The target is a heavy-metal-associated domain-containing protein from Anaerococcus.

Target sequence: MKKKFEFAGLKCANCANKIEGEIAKLDGVNSVRVSFLTEKVKFDLNESVNLDDLIEKSNEIAEKIEPGSKIVVK

Starting antibody Fv, numbered sequentially along each chain: VH: DVKLQESGGGSVKLGGSLKLSCVVSGFTFSDYWMSWVRQTPEKRLELVAVIYKNGNTTYYPDNVKGRFTISRDNAENTLYLQMSSLKSEDTALYYCARLGFPGSYFEYWGQGTSVTVSS VL: DIQLTQSPASLAVSLGQRATISCRASQSVKLAIVDLLHWYQHKPGQPPKLLIKYADTLVSGVPARFSGSGSGTDFTLNIHPVEEEDTATYYCQHRFNYQWTFGGGTKLEIK

The predicted pose of the binder on its target:
């Protein structure tokens, strides 16, 4: 299952890379790319993943690494 | 100022039903996850229900699942808890609480509304 | 399910001394690099108040005499120096595995 979201509040590419590396460790994430330049996150997820839970976990990581950055869900 | 105002508490008999409301102001309600948390007579705090910001995702612990329904009306800035099949262990002070972004902690709480379940 | 055990259940501390409150999780509540463990103060007649988030991050407006430490399964809330207004019950809470679970509470009294 592939999903793409806006990633607001990223301030540097190094922070985006760190966030990407930690999100990649979450259960149900086959791959992830966090791009500072495009302000996007792209997921390839296991079909069984709870998307709302994954987004919350990803945002807990983002808040720890770069406070004020977040994945935007409409 | 963030304000949460609960209402709808009261006394109800075993097996009865009651609907709680929480009207909020001072923030964009639709941006936040909301919850009901209760304090038992033994002074324990227990999560009752969580509803995600879009209203489509909910969580209930096993002891209320199937008996309680959390819902929200984002246009009216109101959170609800429909309780049914009430048991004596449901006697508590029920708080409306806003979860802090991203969702792991309870940032703002109302004053609570009291529910007493009697035989 | 991940349980939180607080100790002691109650303590009495002299004004100006240190209060130390423990919270132990039955399993780790660490998500990657973040501990999903939070602390609340609950005074009679008031709603609970968030003090510490993510084990050690003091919430804005909370006095610096409150501090948190620990990681994984073992966490501590410290209050130093203790003041009269600190009379309350203190709760830890985790957010892990679809759960928002509170500890049983620790009642603090000032001698």
């Amino acid at each position: 299952m592939k999903k793409k979201f806006e990633f607001a509040g990223l301030k540097c590419a190094n922070c985006a890379n760190k966030i990407e590396g930690e999100i990649a460790k979450l259960d149900g994430v086959n791959s992830v790319r966090v791009s500072f330049l495009t302000e996007k996150v792209k997921f390839d997820l296991n079909e069984s993943v709870n998307l709302d839970d994954l987004i919350e976990k990803s945002n807990e990581i983002a808040e720890k690494i770069e406070p004020g950055s977040k994945i935007v869900v409409k | 100022d963030v304000k949460l105002q609960e209402s709808g508490g009261g006394s109800v008999k075993l097996g009865g039903s009651l609907k709680l409301s929480c009207v909020v102001s001072g923030f964009t309600f639709s941006d936040y996850w909301m919850s009901w948390v209760r304090q038992t007579p033994e002074k324990r705090l227990e999560l009752v229900a969580v509803i995600y910001k879009n209203g489509n995702t909910t969580y209930y612990p096993d002891n209320v699942k199937g008996r309680f329904t959390i819902s929200r009306d984002n246009a009216e800035n109101t959170l609800y808890l429909q309780m049914s099949s009430l048991k004596s262990e449901d006697t508590a002070l029920y708080y409306c609480a806003r979860l802090g972004f991203p969702g792991s902690y309870f940032e703002y709480w109302g004053q609570g509304t009291s529910v007493t379940v009697s035989s | 399910d991940i349980q939180l055990t607080q100790s002691p259940a109650s303590l009495a501390v002299s004004l100006g001394q240190r209060a130390t409150i423990s919270c132990r999780a039955s399993q780790s509540v660490k998500l990657a690099i973040v501990d999903l463990l939070h602390w609340y103060q609950h005074k009679p007649g008031q709603p609970p108040k968030l003090l510490i988030k993510y084990a050690d991050t003091l919430v804005s407006g909370v006095p610096a005499r409150f501090s948190g430490s620990g990681s994984g399964t073992d966490f501590t809330l410290n209050i130093h120096p203790v003041e009269e207004e600190d009379t309350a019950t203190y709760y830890c809470q985790h957010r892990f595995n679809y759960q928002w679970t509170f500890g049983g509470g620790t009642k603090l009294e000032i001698k």

All structures and binding effects here are predictions from modelled interfaces, not measurements.

## Round 1

VH P102G replaces a CDR-H3 proline that rests against Asn59 and Glu60 on a target helix. Computed binding falls sharply, and the starting design stays. No reliable binding pose emerges, perhaps because glycine removes both a packing surface and a constraint on the loop.

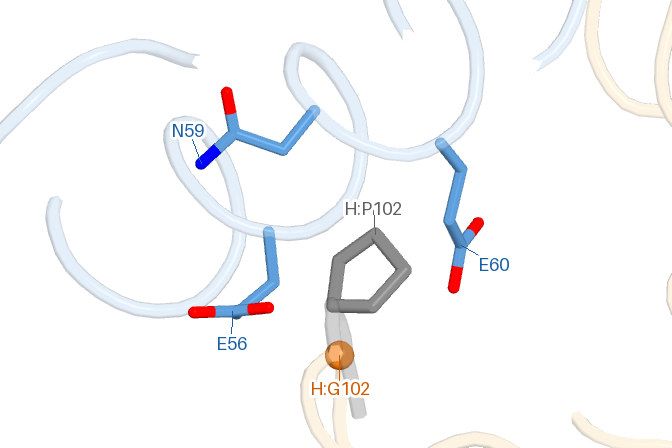
VH P102G near target Glu56, Asn59 and Glu60, with the old side chain in gray, the new in orange and target residues in blue. Throughout, dashed lines are the polar contacts of just the one model drawn; only those that persist from model to model count as bonds in the text.

## Round 2

In CDR-L2, VL Y54K changes a tyrosine that hydrogen-bonds to and packs against target Glu60. The variant scores far below the starting design and is dropped. Its placement on the target is uncertain. Although lysine could pair with glutamate, it probably cannot replace the ring's broad surface.

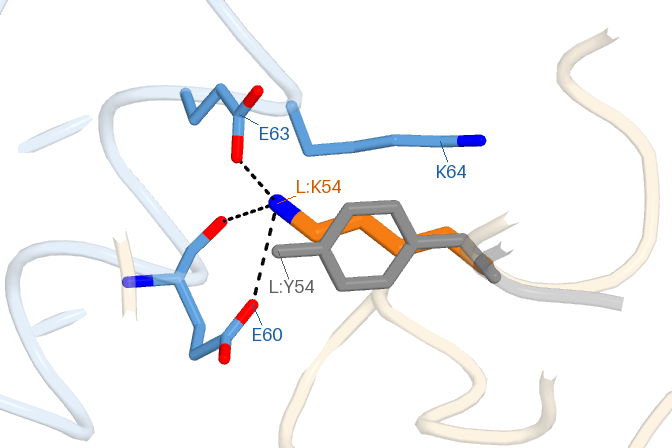
VL Y54K with target Glu60, Glu63 and Lys64.

## Round 3

VL Y54F/R95Y/Y98F alters the same tyrosine and two CDR-L3 residues: Arg95, salt-bridged to target Glu56, and Tyr98, which lies against target Asp53. Computed binding goes down, so none is kept. VL Phe54 now packs on target Glu63 and Lys64, VL Tyr95 on Glu56, and VL Phe98 on Asp52 and Asp53. Losing a hydrogen bond and a salt bridge to acidic residues may explain the decline, but the mutations cannot be separated.

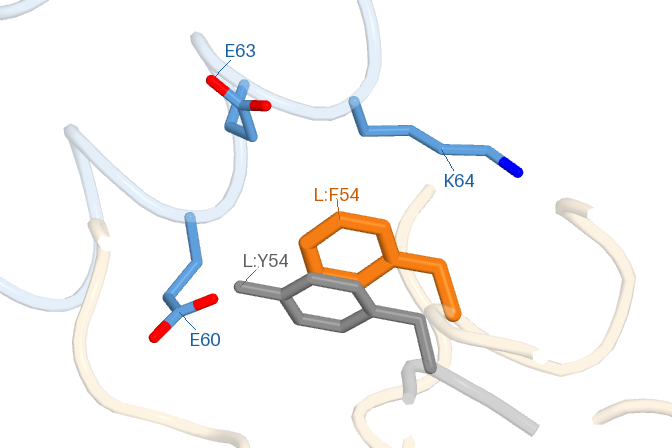
VL Y54F with target Glu60, Glu63 and Lys64.

## Round 4

VH Y52R replaces a CDR-H2 tyrosine that packs against target Asp52. It scores above the starting design and becomes the best design so far. The arginine forms a salt bridge with target Glu56, and VL Lys53, in the framework, gains one with target Glu63. A positive charge likely suits this acidic helix better than a neutral ring.

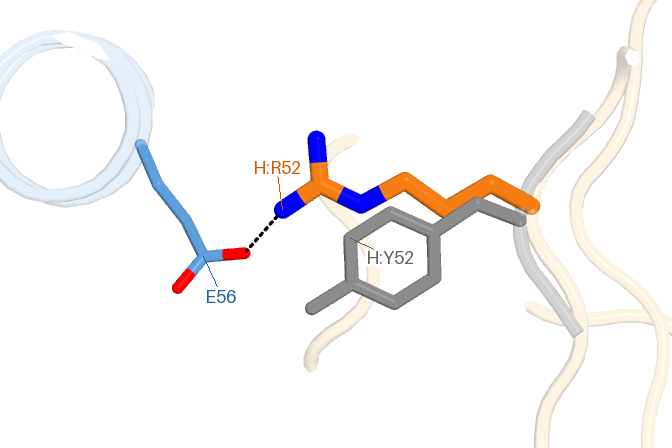
VH Y52R with target Glu56, the old binder overlaid on the new pose.

## Round 5

VL R95K shortens the CDR-L3 side chain that pairs with target Glu56. Computed binding goes up, and the mutation is carried forward. Lysine keeps the salt bridge, while VH Ser104 recovers a backbone hydrogen bond to target Glu60 that was lost in round 4. The smaller charged group may let neighbouring loops settle more comfortably.

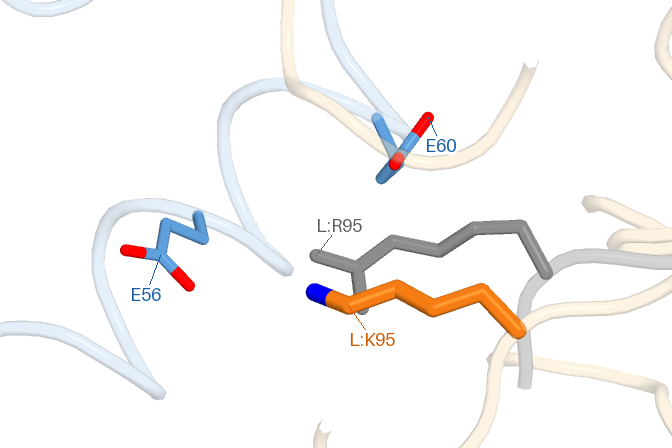
VL R95K with target Glu56 and Glu60.

## Round 6

VH F101S removes a CDR-H3 ring that contacts target Asn59 and Lys70. The variant scores about level with the best design so far, and phenylalanine stays. Serine only grazes target Glu63, and VH Arg52 loses its salt bridge. New links from the VH Gly103 backbone to target Glu56 and from VL Lys95 to target Glu60 may compensate.

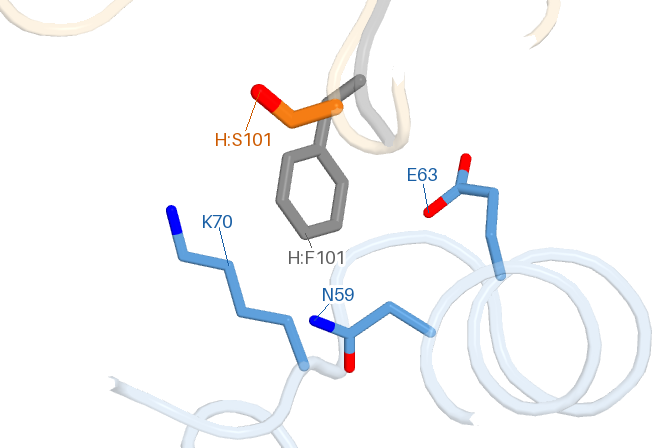
VH F101S with target Asn59, Glu63 and Lys70.

## Round 7

In CDR-L1, VL L31S replaces a leucine nestled against target Leu26 and Lys57. Computed binding drops steeply, and leucine is retained. Serine makes only glancing contact with target Lys57 and Glu60, while VH Trp33 and Arg52 both lose hold of target Glu56. The leucine's nonpolar bulk probably helps seat the whole antibody.

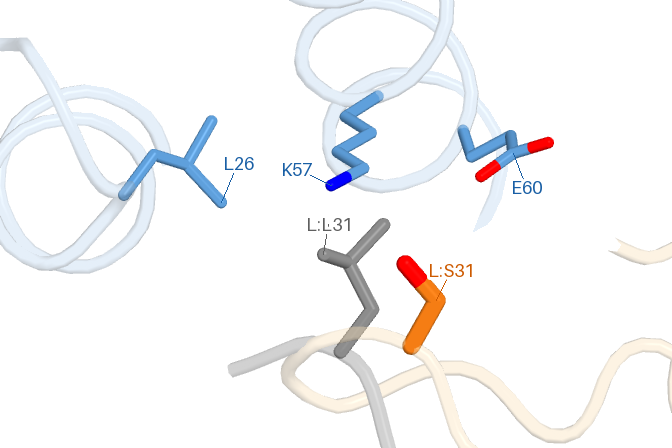
VL L31S with target Leu26, Lys57 and Glu60.

## Round 8

This round combines VH S104Y with VL L31Q/V34L. VH Ser104 in CDR-H3 hydrogen-bonds to target Glu60; in CDR-L1, VL Leu31 touches target Leu26 and Lys57, and VL Val34 touches target Ile61 and Lys64. The combination scores far below the best design so far and is set aside.

The pose shifts. VH Tyr104 bonds to target Asp53 and Lys57, VL Gln31 bonds to Lys57, and VL Leu34 extends its packing to Lys57 and Glu60. These gains apparently fail to offset lost contacts with target Leu26, Glu56 and Asn59, though no single mutation can be blamed.

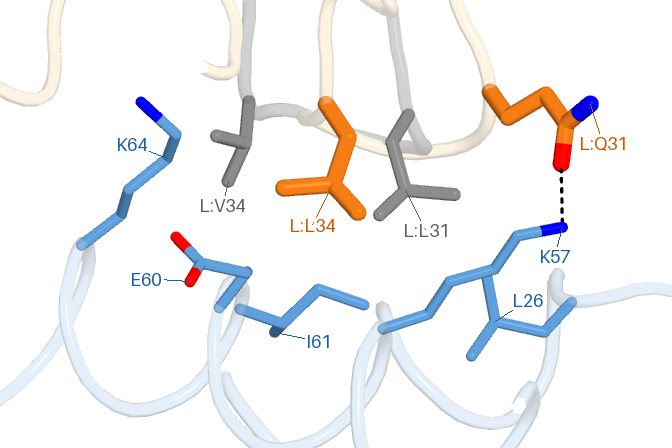
VL L31Q/V34L with target Leu26, Lys57, Glu60, Ile61 and Lys64.

## Round 9

VH P102G is now tried alongside VH Arg52 and VL Lys95, with the proline still lying on target Asn59 and Glu60. Computed binding goes down by a wide margin, and the mutation is discarded. Again no dependable pose is found, suggesting that the loop still relies on proline in this setting.

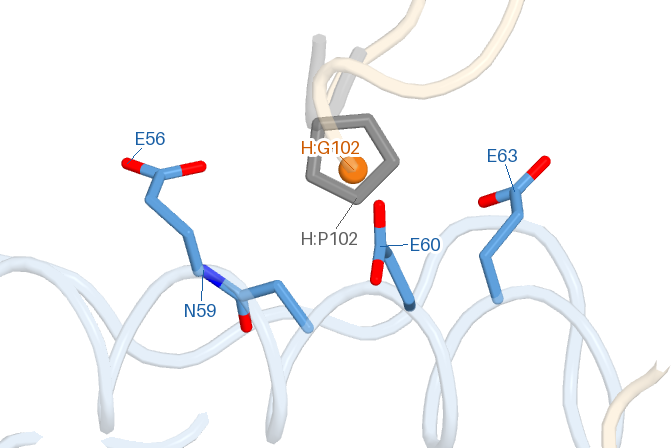
VH P102G with target Glu56, Asn59, Glu60 and Glu63.

## Round 10

VH W33H/K53F/P102G changes all three heavy-chain CDRs. VH Trp33 packs on target Glu56, VH Lys53 has no stable target contact, and VH Pro102 rests on target Asn59 and Glu60. Together the mutations score above the best design so far, and all three are adopted.

VH His33 hydrogen-bonds to target Glu56, VH Phe53 reaches Val73 in a target loop, and VH Gly102 only skims the helix. VH Arg52 now also engages target Asp52. A polar partner for the glutamate and a nonpolar one for the valine make chemical sense, but neither is tested alone. Glycine's effect at VH 102 appears to depend on its neighbours.

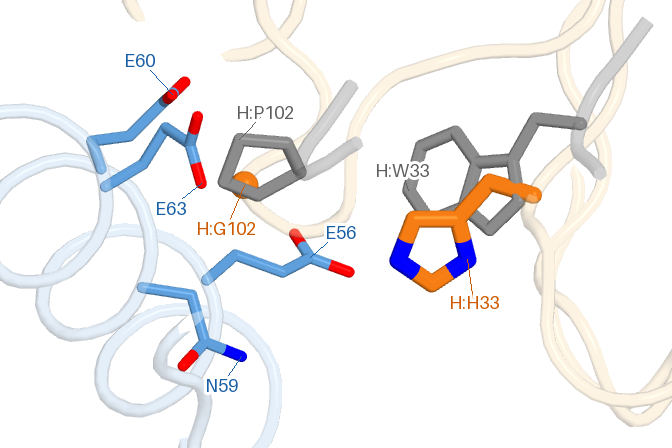
VH W33H/P102G with target Glu56, Asn59, Glu60 and Glu63.

## Round 11

VL Y54P replaces a tyrosine that by now packs across target Glu60, Glu63 and Lys64, with a hydrogen bond to Glu60 and a backbone one to Lys64. Computed binding plunges, so tyrosine stays. Proline preserves only the backbone bond. As in round 2, the large side chain seems to be what is missed, and proline may also distort CDR-L2.

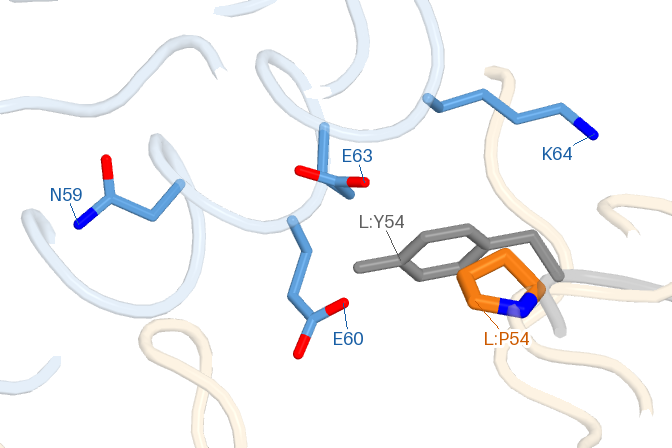
VL Y54P with target Asn59, Glu60, Glu63 and Lys64.

## Round 12

VH R52I puts a branched nonpolar residue in place of the arginine that bridges target Asp52 and Glu56. The variant scores below the best design so far and is not kept. Isoleucine scarcely reaches target Glu56 and cannot pair with either carboxylate, which likely accounts for the loss.

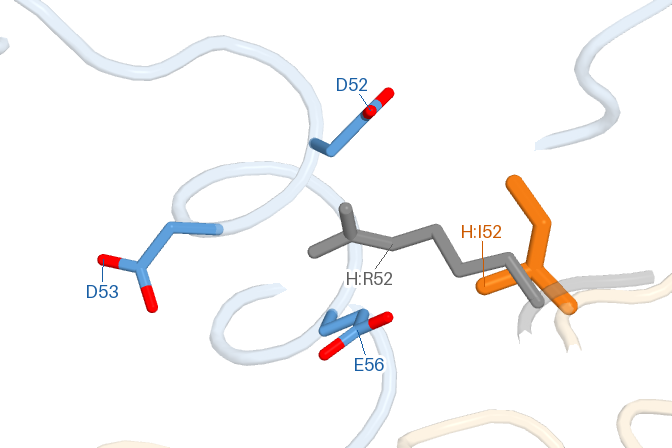
VH R52I with target Asp52, Asp53 and Glu56.

## Round 13

VH H33N/F101R/G102P alters the histidine bonded to target Glu56, the phenylalanine against target Asn59 and Lys70, and the glycine skimming the helix. Computed binding goes down sharply, and the set is rejected. VH Pro102 packs on target Asn59, Glu60 and Glu63, but VH Asn33 has no lasting contact and VH Arg52 loses both salt bridges. VH Arg101 also sits close to target Lys70, so repulsion may contribute.

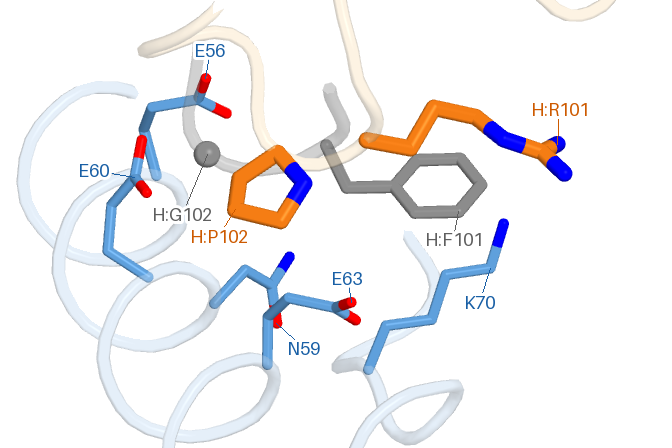
VH F101R/G102P with target Glu56, Asn59, Glu60, Glu63 and Lys70.

## Round 14

VH G102S is joined by VL V34F/Y54D. The glycine lightly contacts target Glu56, Asn59 and Glu60, the valine packs on target Ile61 and Lys64, and the tyrosine spans target Glu60, Glu63 and Lys64. Scoring far below the best design so far, the variant goes no further. It has no well-defined pose, so the cause is unclear; an aspartate facing two glutamates and crowding by phenylalanine are both plausible.

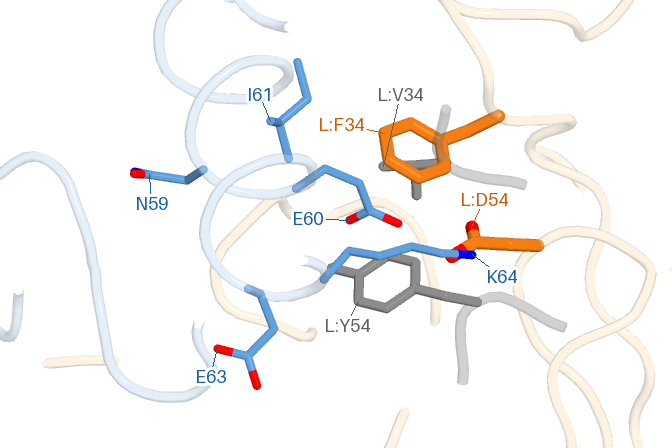
VL V34F/Y54D with target Asn59, Glu60, Ile61, Glu63 and Lys64.

## Round 15

VL I33N introduces a polar residue where CDR-L1 leans on target Glu22 and Ile65. Computed binding is essentially unchanged, and isoleucine remains. The new residue makes a backbone hydrogen bond with target Glu22, and VL Ala32 picks up target Lys25, possibly balancing the lost packing.

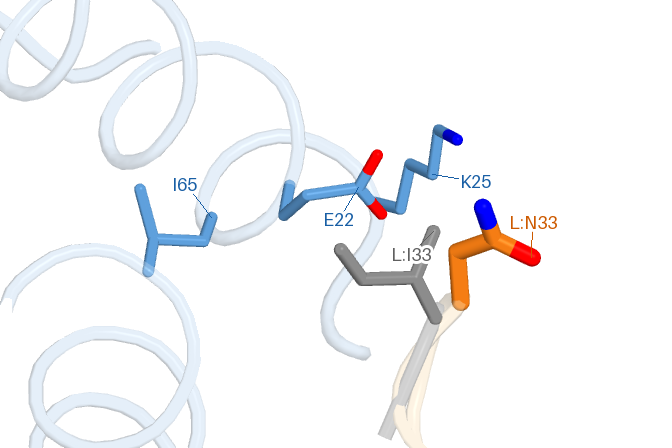
VL I33N with target Glu22, Lys25 and Ile65.

## Round 16

VL Y98S trims the CDR-L3 tyrosine that packs against and hydrogen-bonds to target Asp53. It scores on a par with the best design so far and is not adopted. Serine makes no persistent contact, which suggests that the tyrosine's interactions add little.

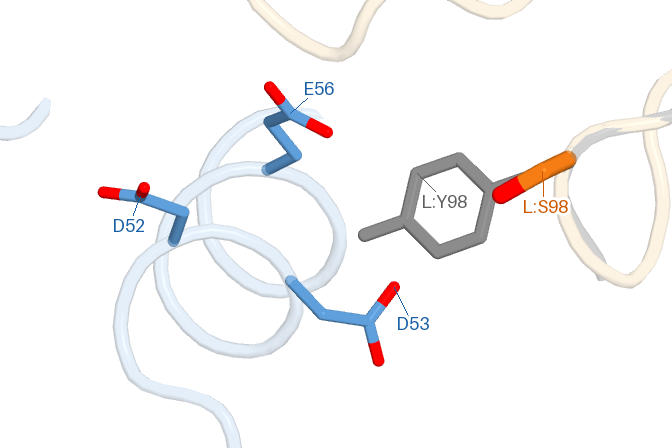
VL Y98S with target Asp52, Asp53 and Glu56.

## Round 17

VH R52N substitutes a short, neutral amide for the arginine paired with target Asp52 and Glu56. Down goes computed binding, and arginine is retained. Asparagine has no steady hold on the target, and a new salt bridge from VH Asp31 to target Lys70 does not make up the difference. With tyrosine and isoleucine also inferior, charge and reach probably matter here.

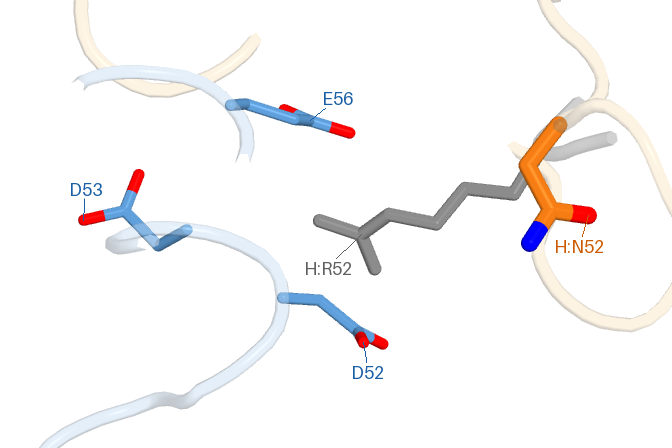
VH R52N with target Asp52, Asp53 and Glu56.

## Round 18

VH F53Y adds a hydroxyl to the CDR-H2 ring that packs on target Val73. Computed binding holds about steady, and phenylalanine stays. Tyrosine only brushes the valine, so close packing here may be a minor contribution.

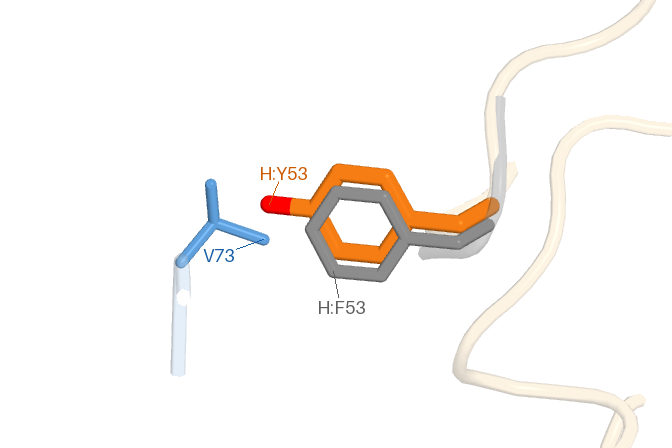
VH F53Y with target Val73.

## Final design

The overall best is the round 10 design, carrying VH W33H/Y52R/K53F/P102G and VL R95K. It scores far above the starting design, and its interface is modelled with confidence.

Final sequence: VH: DVKLQESGGGSVKLGGSLKLSCVVSGFTFSDYHMSWVRQTPEKRLELVAVIRFNGNTTYYPDNVKGRFTISRDNAENTLYLQMSSLKSEDTALYYCARLGFGGSYFEYWGQGTSVTVSS VL: DIQLTQSPASLAVSLGQRATISCRASQSVKLAIVDLLHWYQHKPGQPPKLLIKYADTLVSGVPARFSGSGSGTDFTLNIHPVEEEDTATYYCQHKFNYQWTFGGGTKLEIK

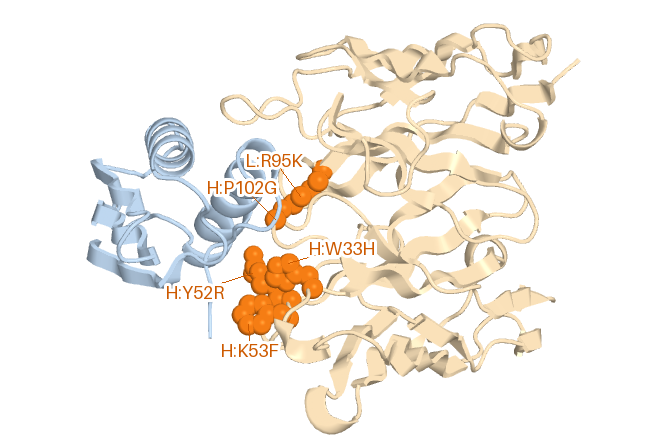
The final complex, with the target in pale blue, the binder in pale orange and side chains that differ from the start as orange spheres.

## What the predictions favor

The predictions favor positive charges and hydrogen-bond donors along the target's acidic helix. VH Arg52 bridges target Asp52 and Glu56, with VL Lys95 and VH His33 also converging on Glu56. VH Ser104 bonds to target Glu60, and VL Lys53 pairs with target Glu63. Charge alone is not enough: VL 54 does best as tyrosine, covering target Glu60, Glu63 and Lys64, and VL 31 as leucine, against target Leu26 and Lys57.

Computed binding tolerates serine at VH 101 or VL 98, asparagine at VL 33 and tyrosine at VH 53. It suffers with neutral residues at VH 52, polar ones at VL 31 or loss of the aromatic ring at VL 54. A positive charge beside target Lys70 is also suspect, although it is tested only in combination. Glycine at VH 102 is best avoided on its own, since it is favored only together with VH His33 and Phe53.